# Mutating a minibinder against a hemerythrin-like protein

The target was a hemerythrin-like domain-containing protein from Actinomycetota.

Target sequence: MSLVQWSDDLKTGVCGVDCQHKALIRMLSGLYSIAEKSQDREVVSEAASLLADFVVEHFQCEEKTMRDIVYPAYESHKKQHDEFACKVAEIVQHFDESGDNGSLTTSVQSYMVPWLIEHFTKTDKEMAGFIAGGPSGKAA

Starting binder sequence: SSRFIRISGISPDVLYKEMGAPDGARENSDGSAVLFFESEEDADKLIEIAKKHGASYAEVPESEFVASSLLYIFLAFLRLLRR

All structures and outcomes were computed predictions, not laboratory measurements.

Trial 1. Compared with the starting design, the first baseline, the binder mutations p.Ile73Tyr and p.Phe74Pro produced far looser predicted binding. In binder helix 3, Ile73 had rested against target Leu50, Asp53 and Phe54, and Phe74 against target Ala23, Arg26, Met27 and Phe54. The variant could not be placed reliably. Proline probably disrupted the helix, although the bulkier tyrosine may also have contributed.

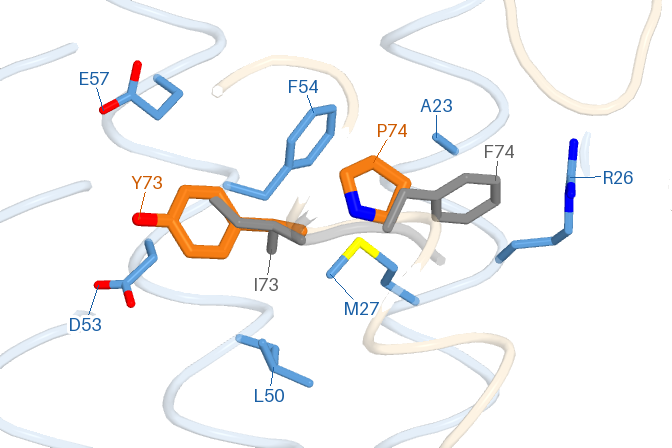
Mutations p.Ile73Tyr and p.Phe74Pro (old side chains gray, new orange), with target residues including Met27, Leu50 and Phe54 in blue. Each close-up shows one of several predicted models, with close polar atoms joined by dashes; the text follows the consensus of the predictions, so the two can differ.

Trial 2. Next came p.Glu38Gly with p.Phe77Asn, which were predicted to hurt binding severely. Binder loop residue Glu38 had formed a salt bridge with target Arg26, while Phe77 of helix 3 had covered target Met27, Gly30, Leu31, Ala47 and Leu50. No dependable complex emerged. A small polar amide seemed ill suited to that nonpolar patch, but the two losses were not separated.

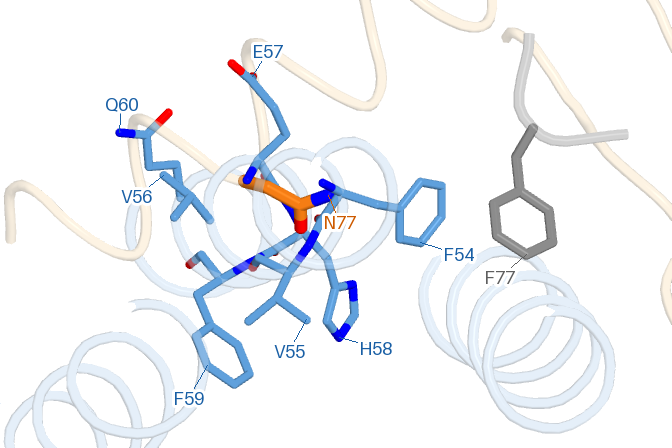
Mutation p.Phe77Asn, overlaid on the earlier pose, with target Phe54, Glu57 and His58.

Trial 3. The variant with p.Ala21Val and p.Ala25Met bound far better in the model and became the baseline. Like alanine, binder loop residue Val21 touched target Asp18 and Cys19 and made a backbone hydrogen bond to Lys22, but it also pressed against target Trp6, Lys11 and Lys22. In binder strand 2, Met25 lay against target Cys15 and Cys19, where alanine had only grazed Cys19. Both larger side chains plausibly filled unused space.

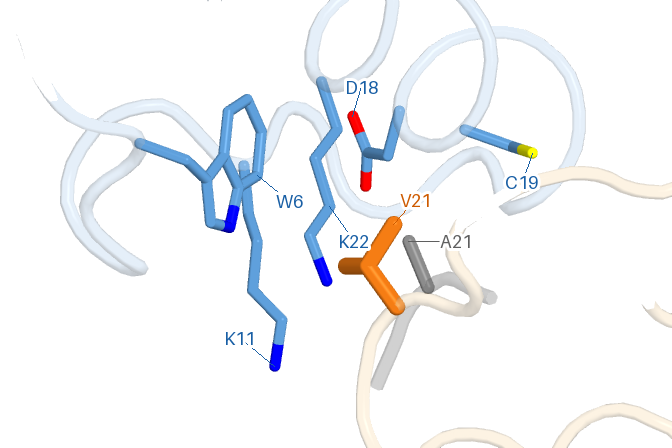
Mutation p.Ala21Val among target Trp6, Lys11, Asp18, Cys19 and Lys22.

Trial 4. Under p.Leu70Ser, p.Phe77Leu and p.Leu81Glu, all in helix 3, predicted affinity dropped sharply. The binder shifted: its position 70 left target Gln20 and His58 for Leu50 and Asp53, and its Leu77 reached only target Glu46 and Ala47. Binder position 81 kept target Ile34 but exchanged Gly30 for Val43. New contacts from binder Leu71 apparently could not make up for the lost hydrophobic anchoring.

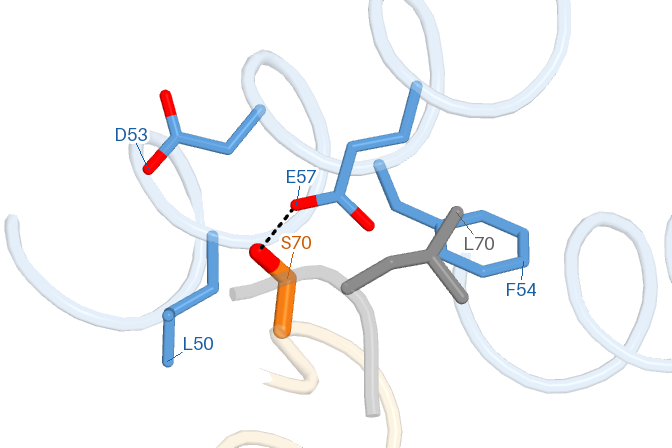
Mutation p.Leu70Ser, with the old binder overlaid on the new pose, beside target Leu50, Asp53, Phe54 and Glu57.

Trial 5. For p.Tyr16Phe, p.Ser29Lys and p.Ala76Arg, the model expected binding to rise, and all three were carried forward. In binder helix 1, Tyr16 had touched target Lys11, Gly13 and Cys15 and hydrogen-bonded to Asp18. Phe16 instead settled on target Cys15 and Cys19, and binder Pro12 also met Cys15. Arg76 in helix 3 kept alanine's contact with target Leu50 and added a salt bridge to Glu46. Binder loop position 29 had no lasting contact either way. No single mutation could be credited.

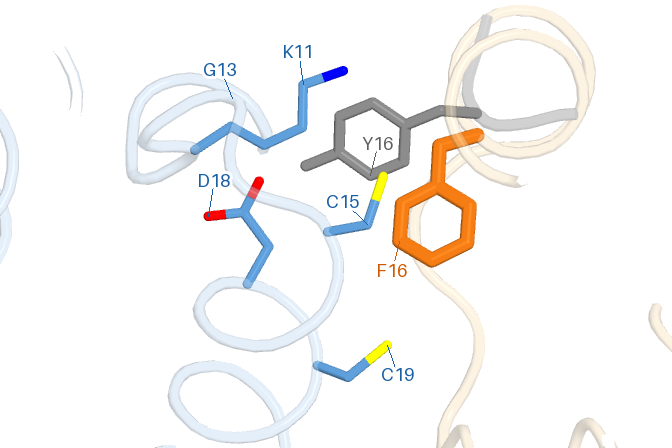
Mutation p.Tyr16Phe near target Lys11, Gly13, Cys15, Asp18 and Cys19.

Trial 6. The variant with p.Phe74Lys, p.Phe77Ala and p.Arg83Phe was predicted to perform far worse than the baseline. Its placement on the target was uncertain. The binder's terminal Arg83 had only brushed target Val43, so the likelier cause was the removal of both helix 3 rings from the surface around target Met27.

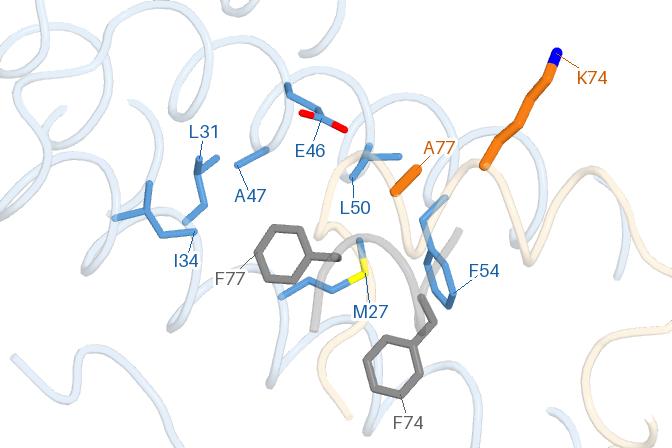
Mutations p.Phe74Lys and p.Phe77Ala, overlaid on the earlier pose, with target Met27, Leu31, Leu50 and Phe54.

Trial 7. Relative to the baseline, p.Val21Ile and p.Arg83Gln produced much looser modelled binding. Binder Ile21 kept all of valine's partners and its backbone hydrogen bond, and Gln83 skimmed target Val43 as arginine had. The contacts did not explain the loss.

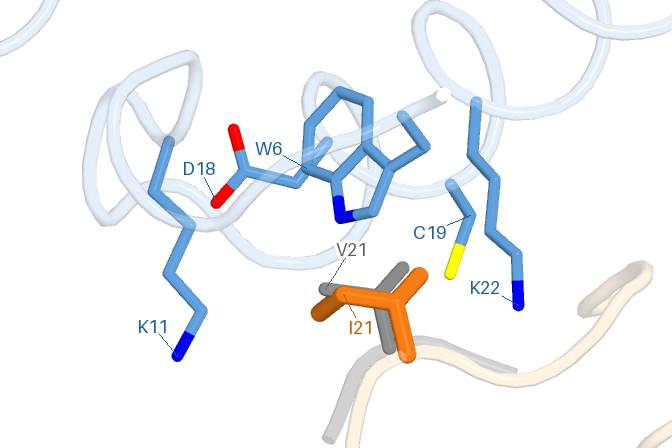
Mutation p.Val21Ile with target Trp6, Lys11, Asp18, Cys19 and Lys22.

Trial 8. The next pair was p.Glu38Ala and p.Ile73Leu, which hurt predicted binding greatly. Binder position 38 lost its salt bridge to target Arg26, although binder Asp23 gained one. Binder Leu73 stayed on target Asp53 and Phe54 but lost Leu50, suggesting that shape mattered as well as hydrophobicity. Either mutation could have been responsible.

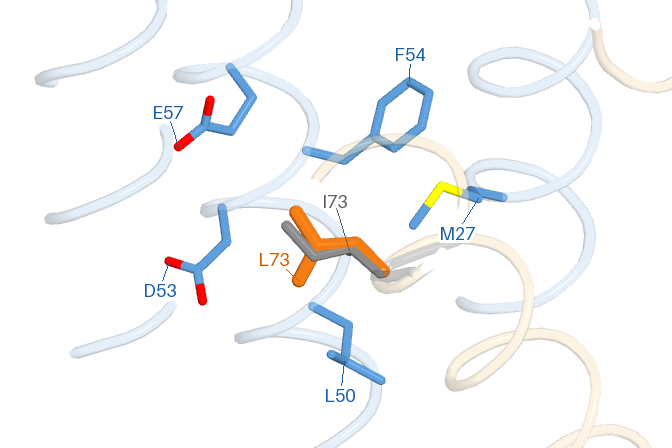
Mutation p.Ile73Leu beside target Leu50, Asp53 and Phe54.

Trial 9. The p.Asp23Phe variant bound far worse in the model. In binder strand 2, Asp23 had formed a salt bridge with target Lys22. The new ring lay against target Lys22 and Arg26, and binder Met25 lost target Cys19. This basic patch appeared to prefer a complementary charge to added nonpolar bulk.

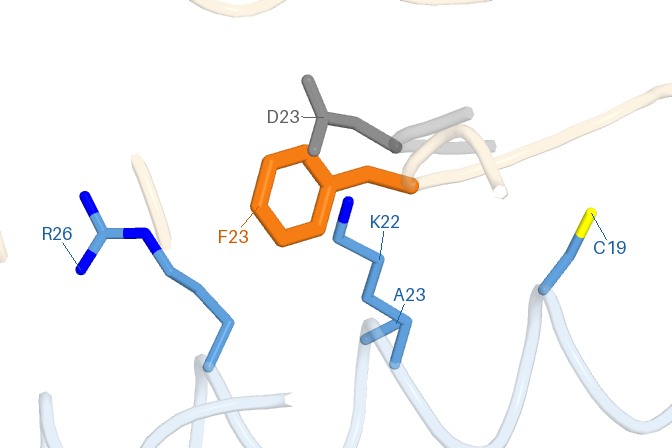
Mutation p.Asp23Phe near target Cys19, Lys22, Ala23 and Arg26.

Trial 10. Under p.Asp13Gln, p.Phe77Trp and p.Arg83Gln, computed affinity fell steeply. No trustworthy arrangement of the complex was found. Binder Asp13, in helix 1, had only grazed target Gly13 and Cys15, and binder Arg83 was similarly peripheral. Tryptophan may have been too large for the site between target Met27 and Leu50, although p.Arg83Gln had also accompanied the loss in trial 7.

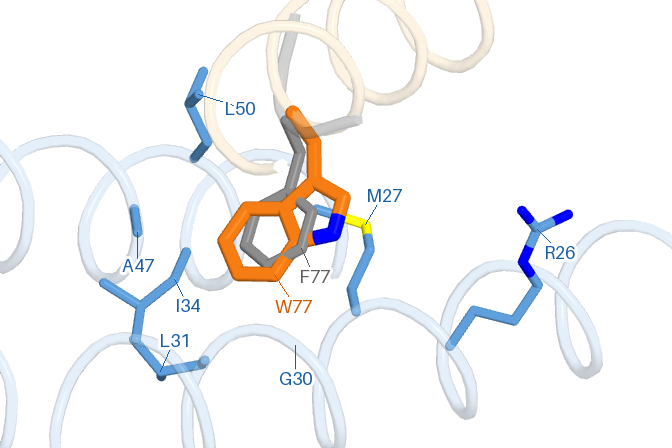
Mutation p.Phe77Trp with target Met27, Gly30, Leu31, Ala47 and Leu50.

Trial 11. For the reversion p.Val21Ala, the model expected binding to fall a long way. Binder Ala21 retained the backbone hydrogen bond to target Lys22 but lost valine's packing against target Trp6, Lys11, Asp18, Cys19 and Lys22. This isolated valine's importance, which probably came from its two extra methyl groups filling the site.

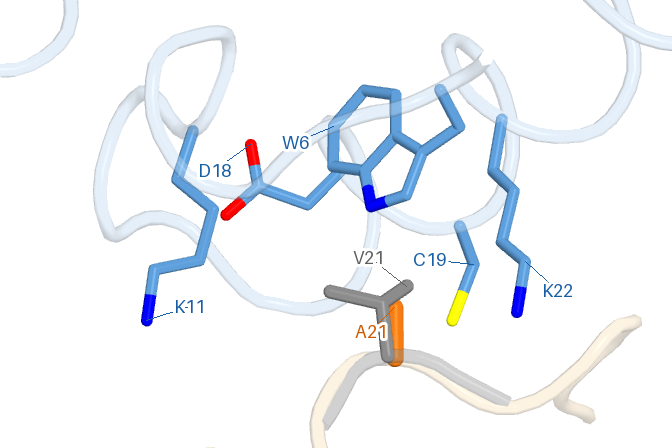
Mutation p.Val21Ala among target Trp6, Lys11, Asp18, Cys19 and Lys22.

Trial 12. The p.Leu81Gln variant was predicted to perform on par with the baseline and was not kept. Near the end of helix 3, Gln81 held target Ile34 but lost Gly30, while binder Leu80 gained target Val43. This edge of the interface seemed to tolerate a neutral polar side chain.

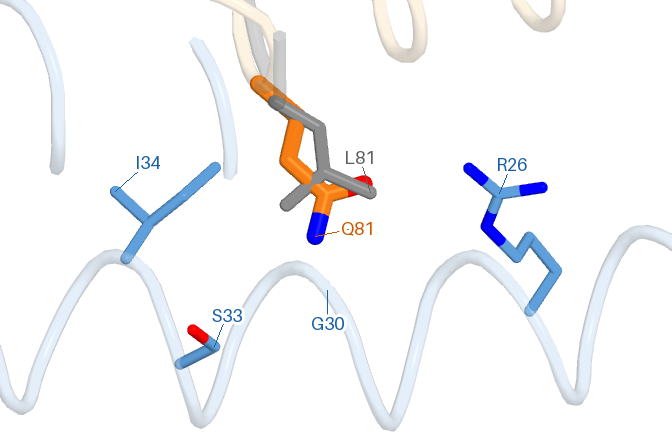
Mutation p.Leu81Gln near target Arg26, Gly30, Ser33 and Ile34.

Trial 13. Compared with the baseline, p.Leu46Ala produced tighter predicted binding and was carried forward. Neither leucine nor alanine at this position in binder helix 2 made persistent contact with the target. The contacts offered no explanation, though an indirect effect on the binder's fold was possible.

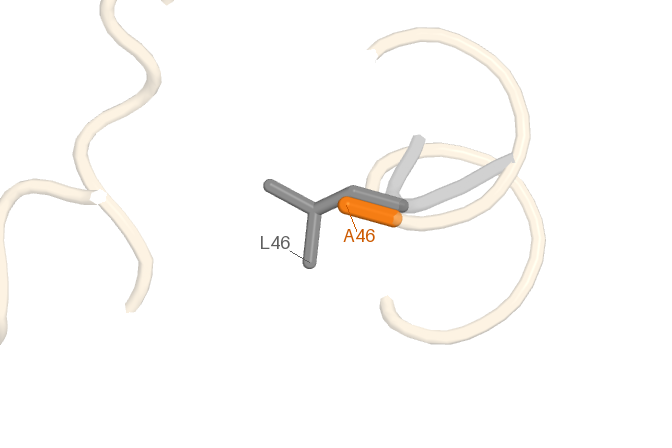
Mutation p.Leu46Ala, with no target residue near enough to be drawn.

Trial 14. Then came p.Pro12Phe, p.Leu70Phe and p.Phe74Lys, which were predicted to hurt binding badly. Binder Phe70 kept leucine's partners, but Phe12 scarcely reached target Cys15. Binder Lys74 lost target Met27 and Phe54 and brought a positive charge close to target Arg26, which lost binder Leu78 and paired with binder Asp23. Repulsion and lost packing at position 74 were plausible causes, but were not isolated.

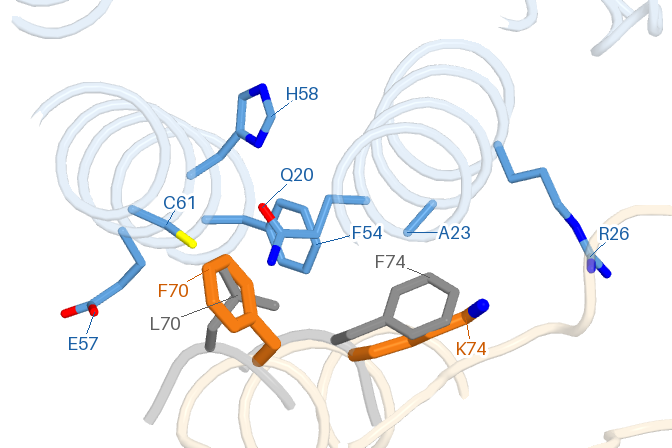
Mutations p.Leu70Phe and p.Phe74Lys with target Gln20, Ala23, Arg26, Phe54 and Glu57.

Trial 15. The variant with p.Met25Gln, p.Leu81Glu and p.Arg83Lys bound worse in the model. Binder Gln25 kept target Cys19 but lost Cys15. Binder Glu81 stayed on target Ile34 and traded Gly30 for a salt bridge with Arg26, while binder Lys83 made no regular contact. The new charge pair apparently did not offset the lost packing.

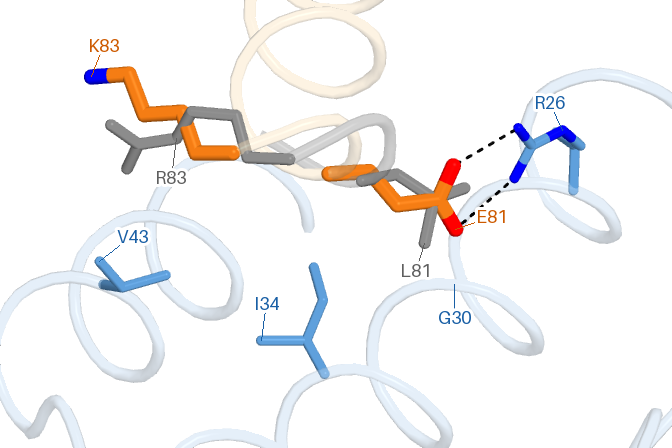
Mutations p.Leu81Glu and p.Arg83Lys near target Arg26, Gly30, Ile34 and Val43.

Trial 16. Under p.Phe74Trp, p.Phe77Met and p.Leu78Ala, predicted affinity went far down. In helix 3, Met77 preserved phenylalanine's partners, but Trp74 lost target Ala23 and Phe54, and Ala78 no longer reached target Arg26. A poorer fit along this helix probably outweighed a new salt bridge between binder Asp23 and target Arg26.

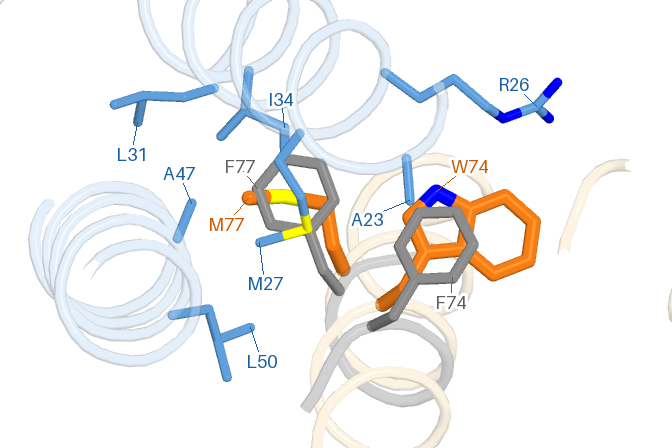
Mutations p.Phe77Met and p.Phe74Trp beside target Ala23, Arg26, Met27 and Leu50.

Trial 17. For p.Ser69Ile and p.Phe77Gly, the model expected binding to fall sharply. The variant had no reliable docking position. Isoleucine could not supply the side-chain hydrogen bonding that probably linked binder Ser69 to target Glu57, while glycine removed the ring from the target's nonpolar patch and may have loosened helix 3.

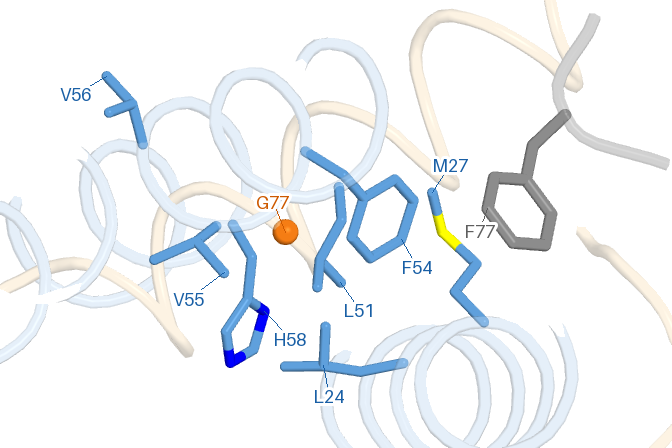
Mutation p.Phe77Gly, overlaid on the earlier pose, with target Leu24, Met27, Leu51 and Phe54.

Trial 18. The p.Arg76Gly variant was predicted to perform about as well as the baseline and was not adopted. Binder Gly76 lost the salt bridge to target Glu46 and most contact with Leu50. The bridge therefore seemed dispensable, and an unlikely sole source of the gain in trial 5.

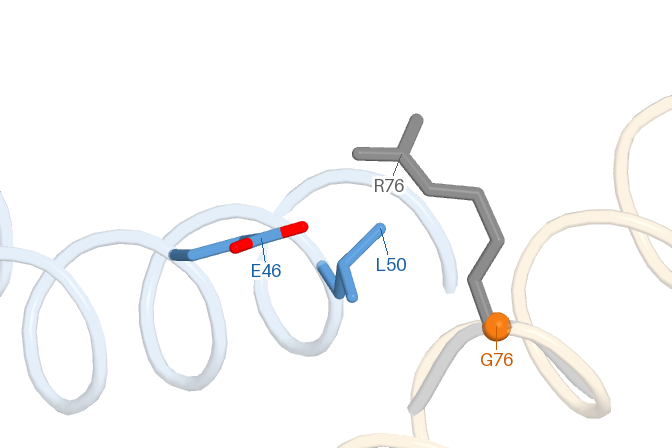
Mutation p.Arg76Gly with target Glu46 and Leu50.

The best design came from trial 13 and was predicted to bind far better than the start. It carried p.Tyr16Phe, p.Ala21Val, p.Ala25Met, p.Ser29Lys, p.Leu46Ala and p.Ala76Arg.

Final binder sequence: SSRFIRISGISPDVLFKEMGVPDGMRENKDGSAVLFFESEEDADKAIEIAKKHGASYAEVPESEFVASSLLYIFLRFLRLLRR

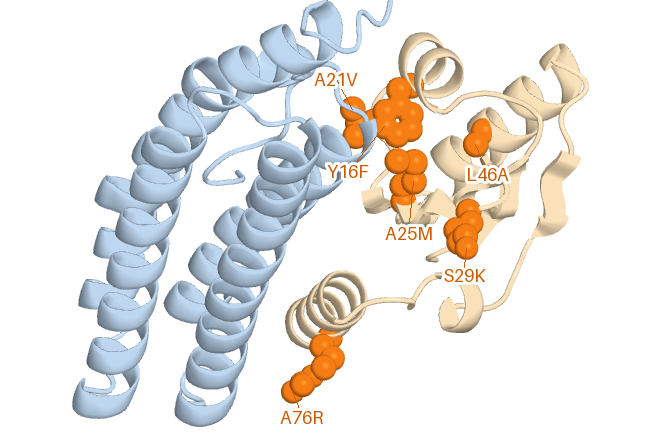
The final complex, with the target pale blue, the binder pale orange and side chains differing from the start as orange spheres.

The predictions favored a hydrophobic face on binder helix 3, with Leu70, Ile73, Phe74 and Phe77 covering the region around target Met27, Leu50 and Phe54. Every variant that replaced either phenylalanine fared far worse, although each carried other mutations. At a second patch, around target Cys15 and Cys19, the predictions favored nonpolar binder side chains: most clearly Val21, with Phe16 and Met25 supported only in combinations. They also favored acidic Asp23 opposite target Lys22 and, less certainly, Glu38 opposite target Arg26 and Ser69 opposite target Glu57. Binder Ala46 helped without touching the target, and binder positions 76 and 81 tolerated glycine and glutamine, respectively. The changes to avoid in the binder were shrinking Val21, trading the charge of Asp23 for bulk and, probably, putting proline, lysine or a much smaller or larger side chain in place of the helix 3 phenylalanines.